Minibinder variants against ribosomal silencing factor RsfS

Target, ribosomal silencing factor RsfS from Veillonellaceae: METNIEIICKALSSKKSVLIRVLNVRGLTSIADDFILATTRNKKQAQAAADEVEEKAGEIGLHPLRREGYQEGDWILLDFGDVIVHIFTDEERRRYDFDTLWKEAPVEEYHETGDDNE

Starting minibinder: GSLTVEDMREIYERYSGRMSERARERLRRLIDRVGGRALHPYQFRLLLSRGIEDRELYREMVAASREIVERKAQ

Predicted starting complex, target first:
């Protein structure tokens, strides 16, 4: 049984996102419970990852309240309410450095499972 | 609708007297990292959410950012 976060992380990974991290920001900000950070090689990969996240989330009835930065592709934000997904190109991941900015947040790294025998 | 670095600095200066020293330093560094790019007010809101703990101040700064973008759109 997959959680919303697992579904989103899997979608990001399926489109070549790396450095996928889930930050538990509950108690550090009121804007969301969790941030999901992901990194892509370029703007087109960021857009493809965002599209896949929206598609897979939509299959379980989860739709973003807001999408920003899609056209630019540098930092795409998908706000699902309790969870906000941040898709960065590599340069922008380092520039904003959310990993350091939110260093007090408990972090879980997403690792793609190799179990495809289904 | 975009906030330039100049817009973000204007908001910073307008509200800096109501920030703690730690919040001022953190937010100044974040704005400097934006460089010559522009952010949508919602993206700036996310940066503010880390730097500004006072809920009323946070809401005022977010509103100021939206007002700046709205004026530019006219």
């Amino acid at each position: 049984m997959e959680t919303n976060i697992e579904i989103i992380c899997k979608a990001l990974s399926s489109k070549k996102s790396v450095l996928i991290r889930v930050l538990n920001v509950r108690g550090l900000t009121s804007i969301a419970d969790d941030f999901i950070l992901a990194t892509t090689r370029n703007k087109k990969q960021a857009q493809a990852a965002a599209d896949e996240v929206e598609e897979k989330a939509g299959e379980i009835g989860l739709h973003p309240l807001r999408r920003e930065g899609y056209q630019e592709g540098d930092w795409i934000l998908l706000d699902f309410g309790d969870v906000i997904v941040h898709i960065f190109t590599d340069e922008e991941r380092r520039r904003y450095d959310f990993d350091t900015l939110w260093k007090e947040a408990p972090v879980e790294e997403y690792h793609e499972t190799g179990d495809d025998n289904e | 609708g975009s906030l330039t670095v100049e817009d973000m600095r204007e908001i910073y200066e307008r509200y800096s007297g109501r920030m703690s020293e730690r919040a001022r330093e953190r937010l100044r560094r974040l704005i400097d990292r934006v460089g010559g790019r522009a952010l949508h007010p919602y993206q700036f809101r996310l940066l503010l959410s880390r730097g500004i703990e006072d809920r009323e101040l946070y809401r005022e700064m977010v509103a100021a950012s939206r007002e700046i973008v709205e004026r530019k759109a006219q």

None of these binders has been made or tested; every structure and binding effect is computed, not measured.

Mutant 1. L30V binding outlook: likely neutral against the starting design. Binder L30, in helix 2, rests against target L101, and the smaller valine preserves that hydrophobic contact. Elsewhere, binder S49 gains a hydrogen bond to target T29, binder R66 approaches the like-charged target R66, and binder R33 loses its backbone hydrogen bond to target R95. The starting design remains the current lead.

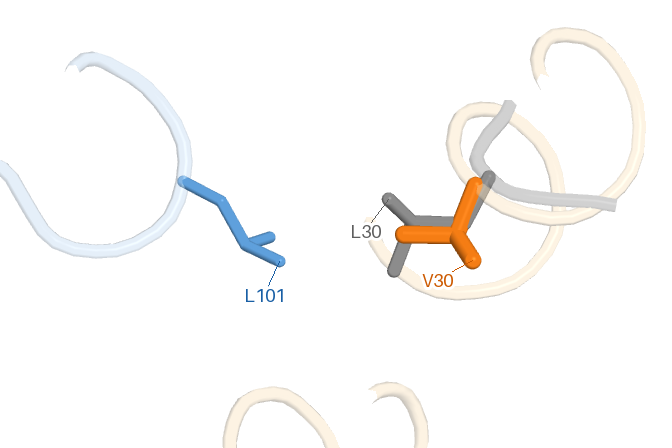
Binder change L30V beside target L101, with the old side chain gray, the new one orange and the target blue. Here and below, any dashes link polar atoms that lie close in one sampled model; the discussion ignores those that don't recur across predictions.

Mutant 2. R33W versus the current lead: predicted worse. Binder R33, in helix 2, makes a backbone hydrogen bond to target R95. Tryptophan replaces a flexible, charged side chain with a bulky aromatic one, but the mutant cannot be placed reliably, so its contacts are unknown.

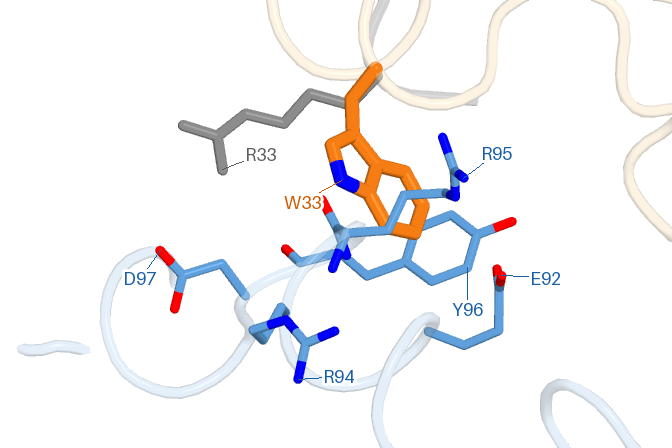
R33W laid onto the earlier design's pose, near target E92, R94, R95, Y96 and D97.

Mutant 3. R33K is expected to leave the binder holding the target about as tightly. Lysine only grazes target R95, Y96 and D97, without the former backbone bond, while binder L46 picks up contact with target H86. That bond seems dispensable, and a long, positive side chain may be enough here. The current lead keeps arginine.

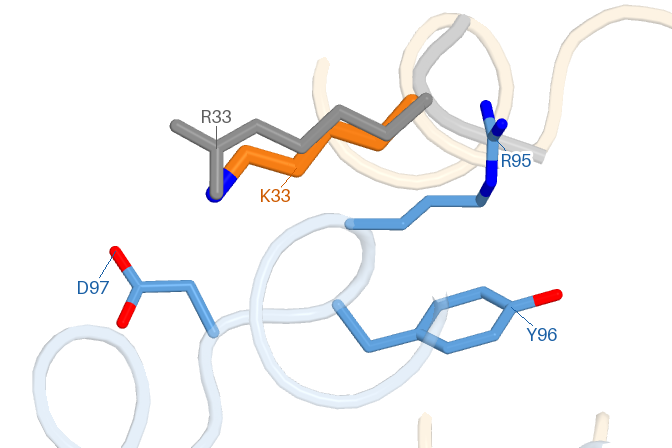
R33K with target R95, Y96 and D97.

Mutant 4. R50K is annotated as affinity-preserving in the prediction. Binder R50, in helix 3, hydrogen-bonds to the backbone of target L101, lies against L101 and W102, and forms a salt bridge with target E104. Lysine, also a hydrocarbon stem with a positive tip, reproduces all of this. With no clear gain, the change is not kept.

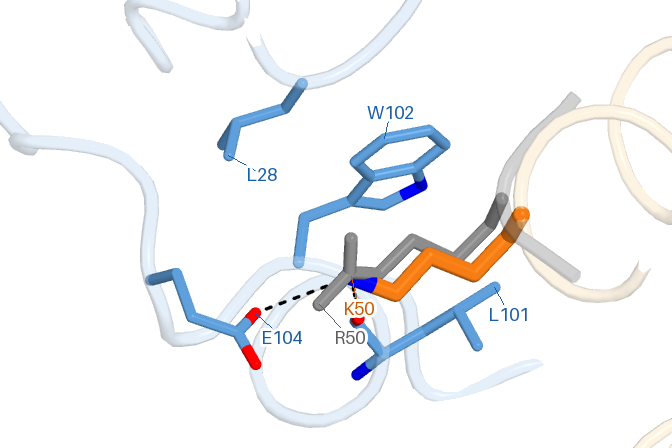
R50K among target L28, L101, W102 and E104.

Mutant 5. The L39R mutant shows reduced predicted binding. Binder L39 sits in the loop before helix 3 and leans on target W75. The arginine has no dependable modelled position, but a charged group is plausibly a poorer partner than leucine for this largely nonpolar spot.

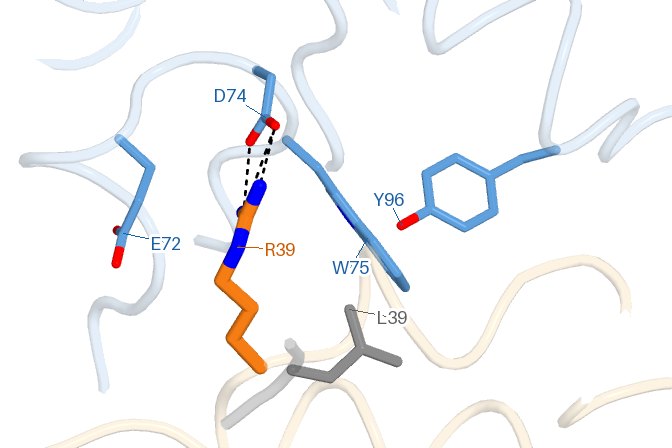
L39R with target E72, D74, W75 and Y96.

Mutant 6. R33F binding outlook: predicted negative. The structure is too uncertain to say whether the backbone bond to target R95 survives. Both aromatic replacements fare worse while lysine is tolerated, suggesting that this binder position prefers flexibility, positive charge or both.

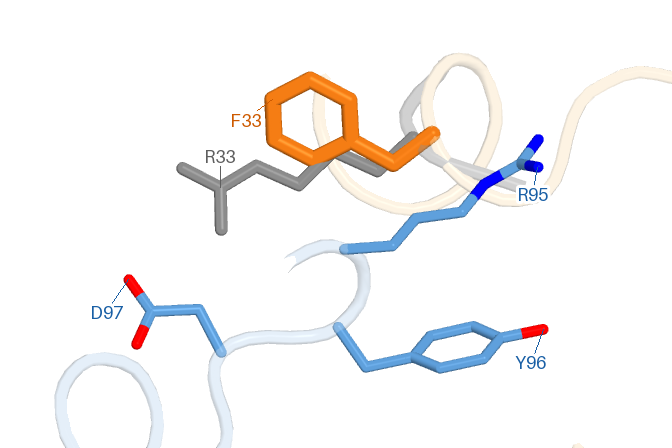
R33F beside target R95, Y96 and D97.

Mutant 7. Q43M versus the current lead: computed to be worse. Binder Q43, in helix 3, lies against target W75 and hydrogen-bonds to its backbone. No trustworthy arrangement emerges for methionine. It has similar reach but lacks the amide, so loss of the hydrogen bond is a reasonable explanation.

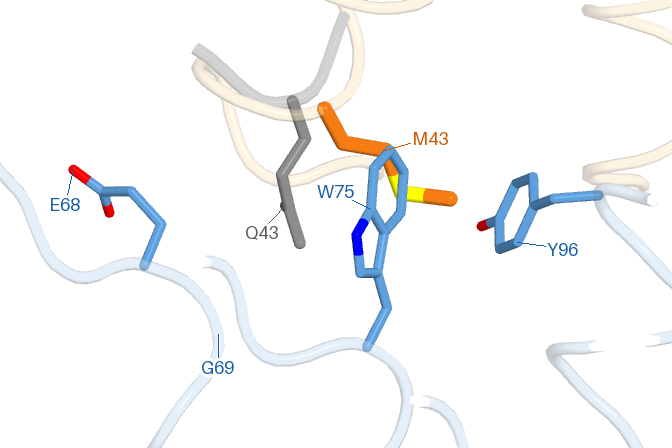
Q43M laid onto the earlier design's pose, with target E68, G69, W75 and Y96.

Mutant 8. Q43T is predicted to leave the binder holding the target less tightly. Again the new contacts are unresolved. Threonine can form hydrogen bonds, but may be too short to reach the backbone of target W75. Together with Q43M, this suggests that both the length and the polarity of glutamine matter.

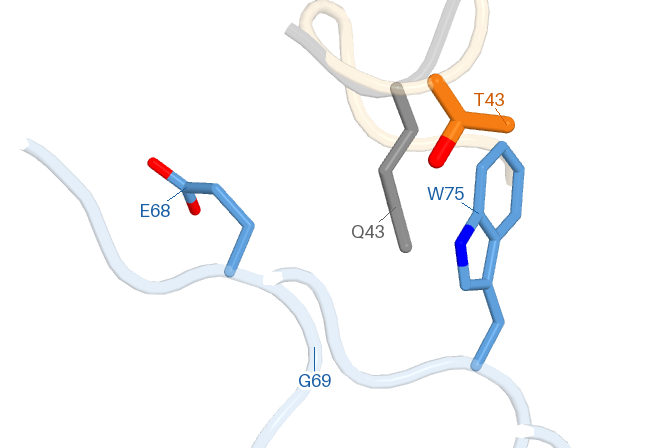
Q43T laid onto the earlier design's pose, with target E68, G69 and W75.

Mutant 9. S2K is annotated as affinity-enhancing in the prediction. Binder S2, in the N-terminal loop, has no lasting target contact, whereas lysine forms a salt bridge with target E72, a likely source of the gain. Binder H40 also gains a hydrogen bond to that glutamate, and binder L46 meets target H86. Binder R33 trades its backbone bond with target R95 for a bond to the backbone of target Y96. S2K becomes the current lead.

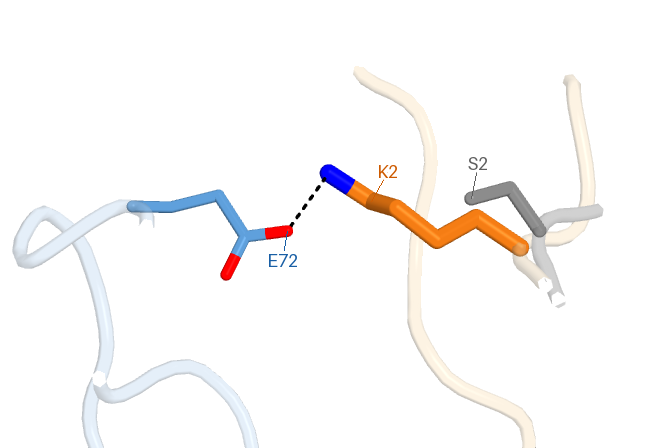
S2K beside target E72.

Mutant 10. The L46R mutant shows greatly reduced predicted binding. Binder L46, in helix 3, sits against target I31, F35, L77 and H86, a mostly hydrophobic patch. The mutant's placement is uncertain, but arginine would probably crowd this site and bury a charge away from water.

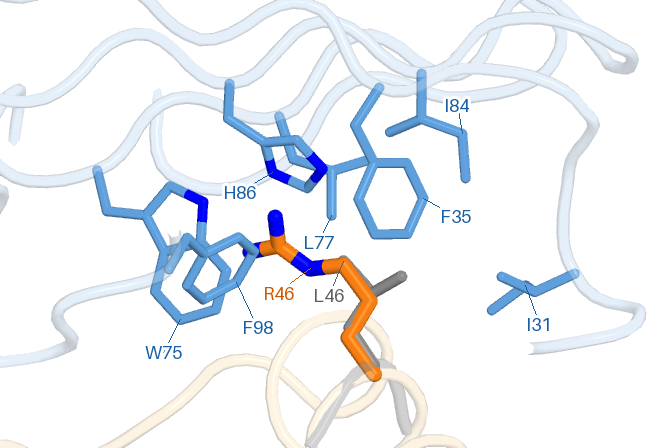
L46R laid onto the earlier design's pose, among target I31, F35, L77, H86 and neighbours.

Mutant 11. L39M binding outlook: predicted negative. Methionine contacts target Y96 in place of leucine's partner, target W75. Binder R33 loses its bond to the Y96 backbone, and binder R37 loses a salt bridge with target E91. Since arginine also fares worse here, leucine's branched shape against W75 may matter beyond hydrophobicity alone.

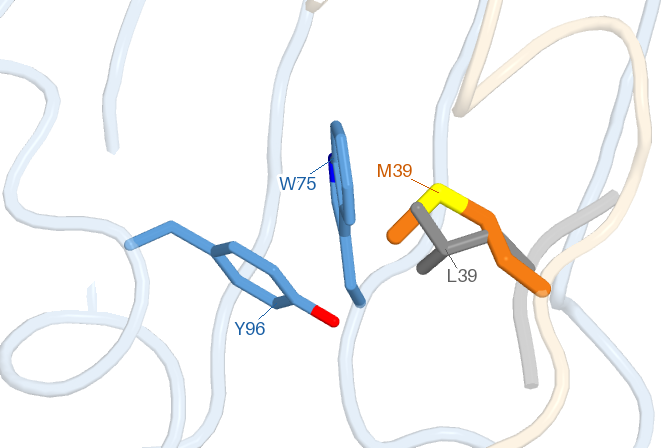
L39M with target W75 and Y96.

Mutant 12. L46T versus the current lead: predicted far better. Threonine retains target I31, F35 and H86, and exchanges target L77 for F98. Binder Y42 and Q43 gain backbone hydrogen bonds to target E68, and binder R45 gains a salt bridge with target D79, although binder R37 loses its bridge to target E91. A compact side chain may let helix 3 settle more closely, which would also fit the penalty for arginine. S2K/L46T becomes the current lead.

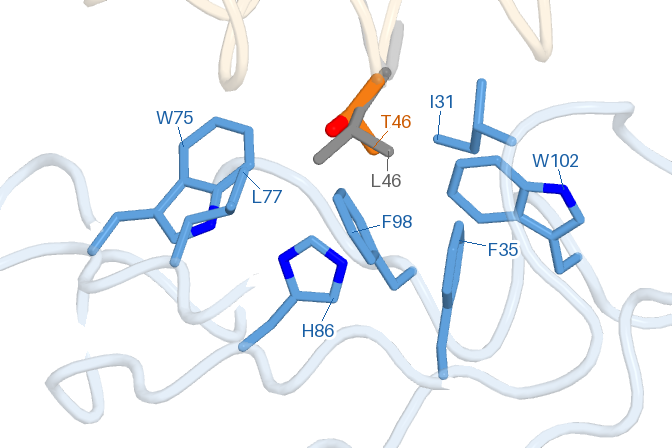
L46T among target I31, F35, W75, L77, H86, F98 and W102.

Mutant 13. H40Y is expected to leave binding about as tight. Binder H40, in the loop before helix 3, touches target E68 and E72 and hydrogen-bonds to the latter. Tyrosine, another polar ring, does the same and also reaches target G69. Binder R33 regains its backbone bond to target R95 and binder L47 meets target W75, yet these additions bring no clear benefit. Histidine stays.

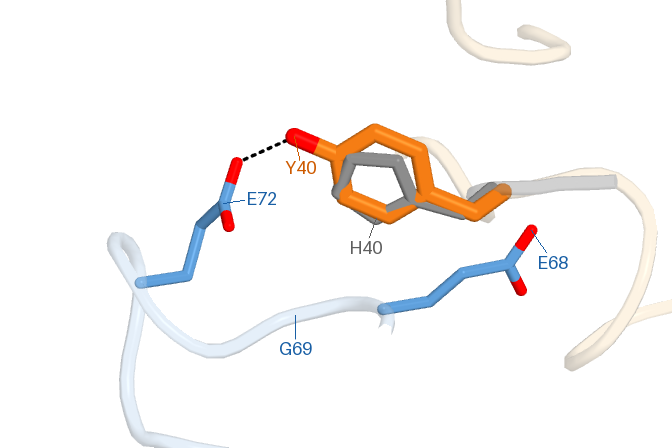
H40Y with target E68, G69 and E72.

Mutant 14. P41R is annotated as affinity-enhancing in the prediction. At the start of binder helix 3, proline and arginine alike only brush target E68, so the contacts do not explain the gain. Longer-range attraction to the acidic target surface and altered backbone flexibility are both possibilities. S2K/P41R/L46T becomes the current lead.

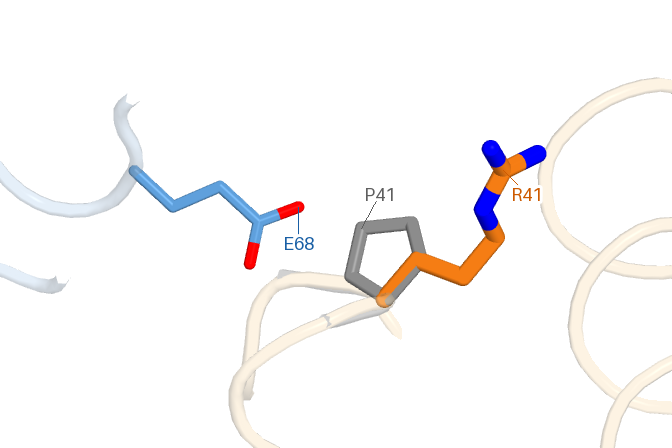
P41R beside target E68.

Mutant 15. The R50S mutant shows essentially unchanged predicted binding. Serine still touches target L101 and W102, but gives up the bond to the L101 backbone and the salt bridge with target E104. Binder L47 gains contact with target Y96. As lysine and serine are both tolerated, arginine's polar contacts appear to add little here. The current lead stands.

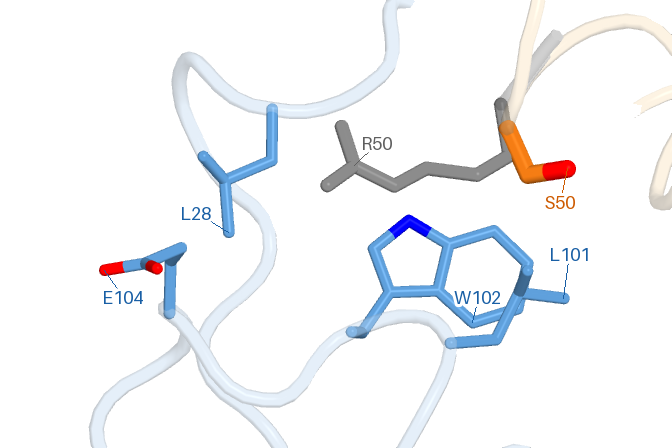
R50S among target L28, L101, W102 and E104.

Mutant 16. H40V binding outlook: predicted strongly negative. Valine still meets target E68 but loses both the packing and the hydrogen bond with target E72. Binder Y42 and Q43 lose their backbone bonds to E68, while binder L47 gains contact with target Y96. Given that tyrosine is tolerated, a hydrogen-bonding ring here probably helps hold the start of helix 3 against the target.

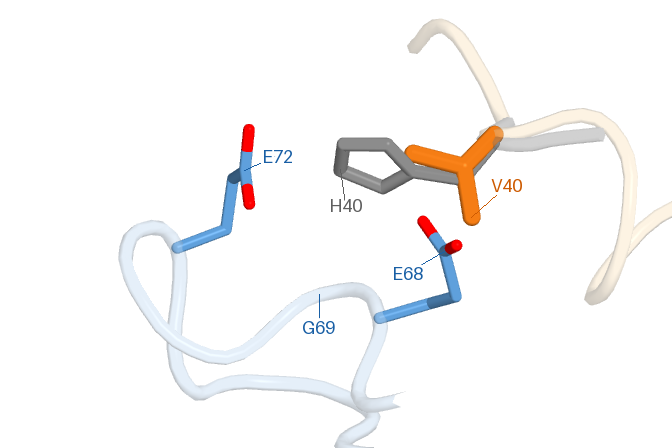
H40V with target E68, G69 and E72.

Mutant 17. R37Q versus the current lead: computed to be about equivalent. Binder R37, in the loop after helix 2, forms a salt bridge with target E92 but also lies near the positive target R95. Glutamine merely skims target D74, E92, R95 and Y96. The lost attraction and the relieved repulsion may roughly cancel. The change is not carried forward.

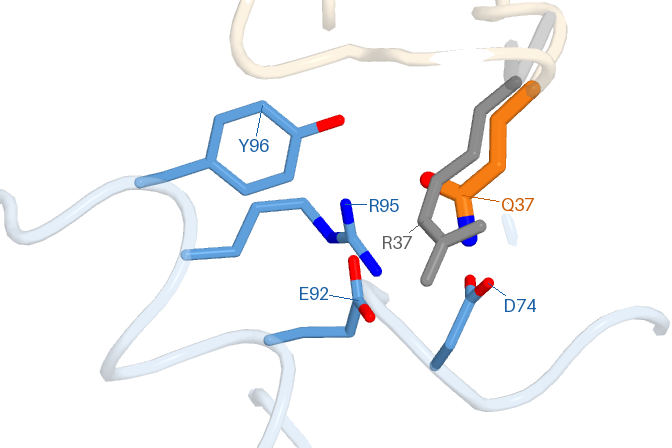
R37Q near target D74, E92, R95 and Y96.

Mutant 18. R37S is predicted to leave the binder holding the target about as tightly. Serine drops the salt bridge with target E92 and makes no persistent contact of its own. This agrees with the glutamine result and suggests that the side chain contributes little overall. The current lead keeps arginine.

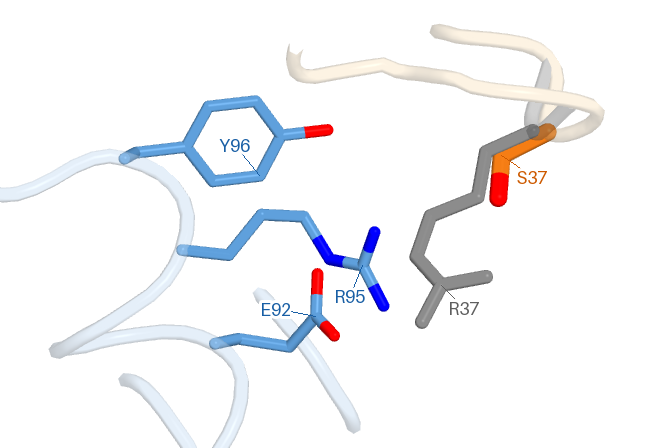
R37S near target E92, R95 and Y96.

Mutant 19. The L47F mutant shows about the same predicted binding. Binder L47, in helix 3, rests on target W75. Phenylalanine keeps that contact and extends to target Y96, while binder T46 loses touch with target I31. The larger ring may simply trade packing in one place for packing in another, and it is not adopted.

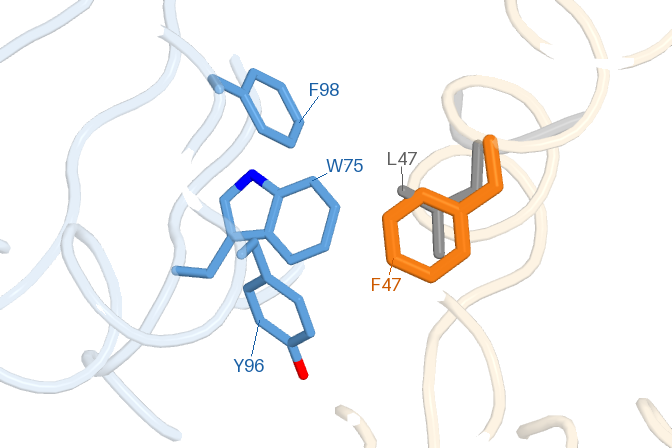
L47F with target W75, Y96 and F98.

The best design overall is S2K/P41R/L46T, which has a confidently modelled interface and is predicted to bind far better than the start.

Final sequence: GKLTVEDMREIYERYSGRMSERARERLRRLIDRVGGRALHRYQFRTLLSRGIEDRELYREMVAASREIVERKAQ

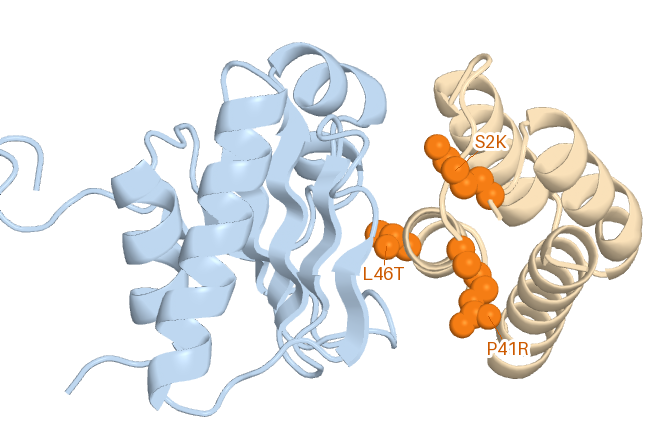
The whole final complex, with the target pale blue, the binder pale orange and the S2K/P41R/L46T side chains as orange spheres.

The predictions favor a binder that seats helix 3 and its preceding loop on the hydrophobic surface of RsfS while engaging the nearby acidic residues. The largest gain comes at binder position 46, where compact threonine faces target I31, F35 and F98. Leucine is much less favorable there, and arginine far worse again. Around it, the model has binder Y42 against target R66 and E68, binder R45 paired with target D79, and binder S49 hydrogen-bonded to target T29, though none of these positions is varied.

At target W75, the predictions favor branched, nonpolar leucine at binder position 39 and glutamine, whose amide reaches the target backbone, at position 43. Near target E68 and E72, they favor a hydrogen-bonding ring at binder position 40, either histidine or tyrosine, along with lysine at position 2 and arginine at position 41. The lysine makes a modelled salt bridge, whereas the arginine's benefit remains unexplained. Binder position 33 appears to suit a flexible, positive side chain, either arginine or lysine.

Other binder positions look more permissive: 30 accepts leucine or valine, 47 accepts leucine or phenylalanine, and 37 and 50 can each give up a salt bridge with little predicted effect. The choices to avoid, on these predictions, are aromatics at 33, arginine or methionine at 39, methionine or threonine at 43, and above all valine at 40 and arginine at 46.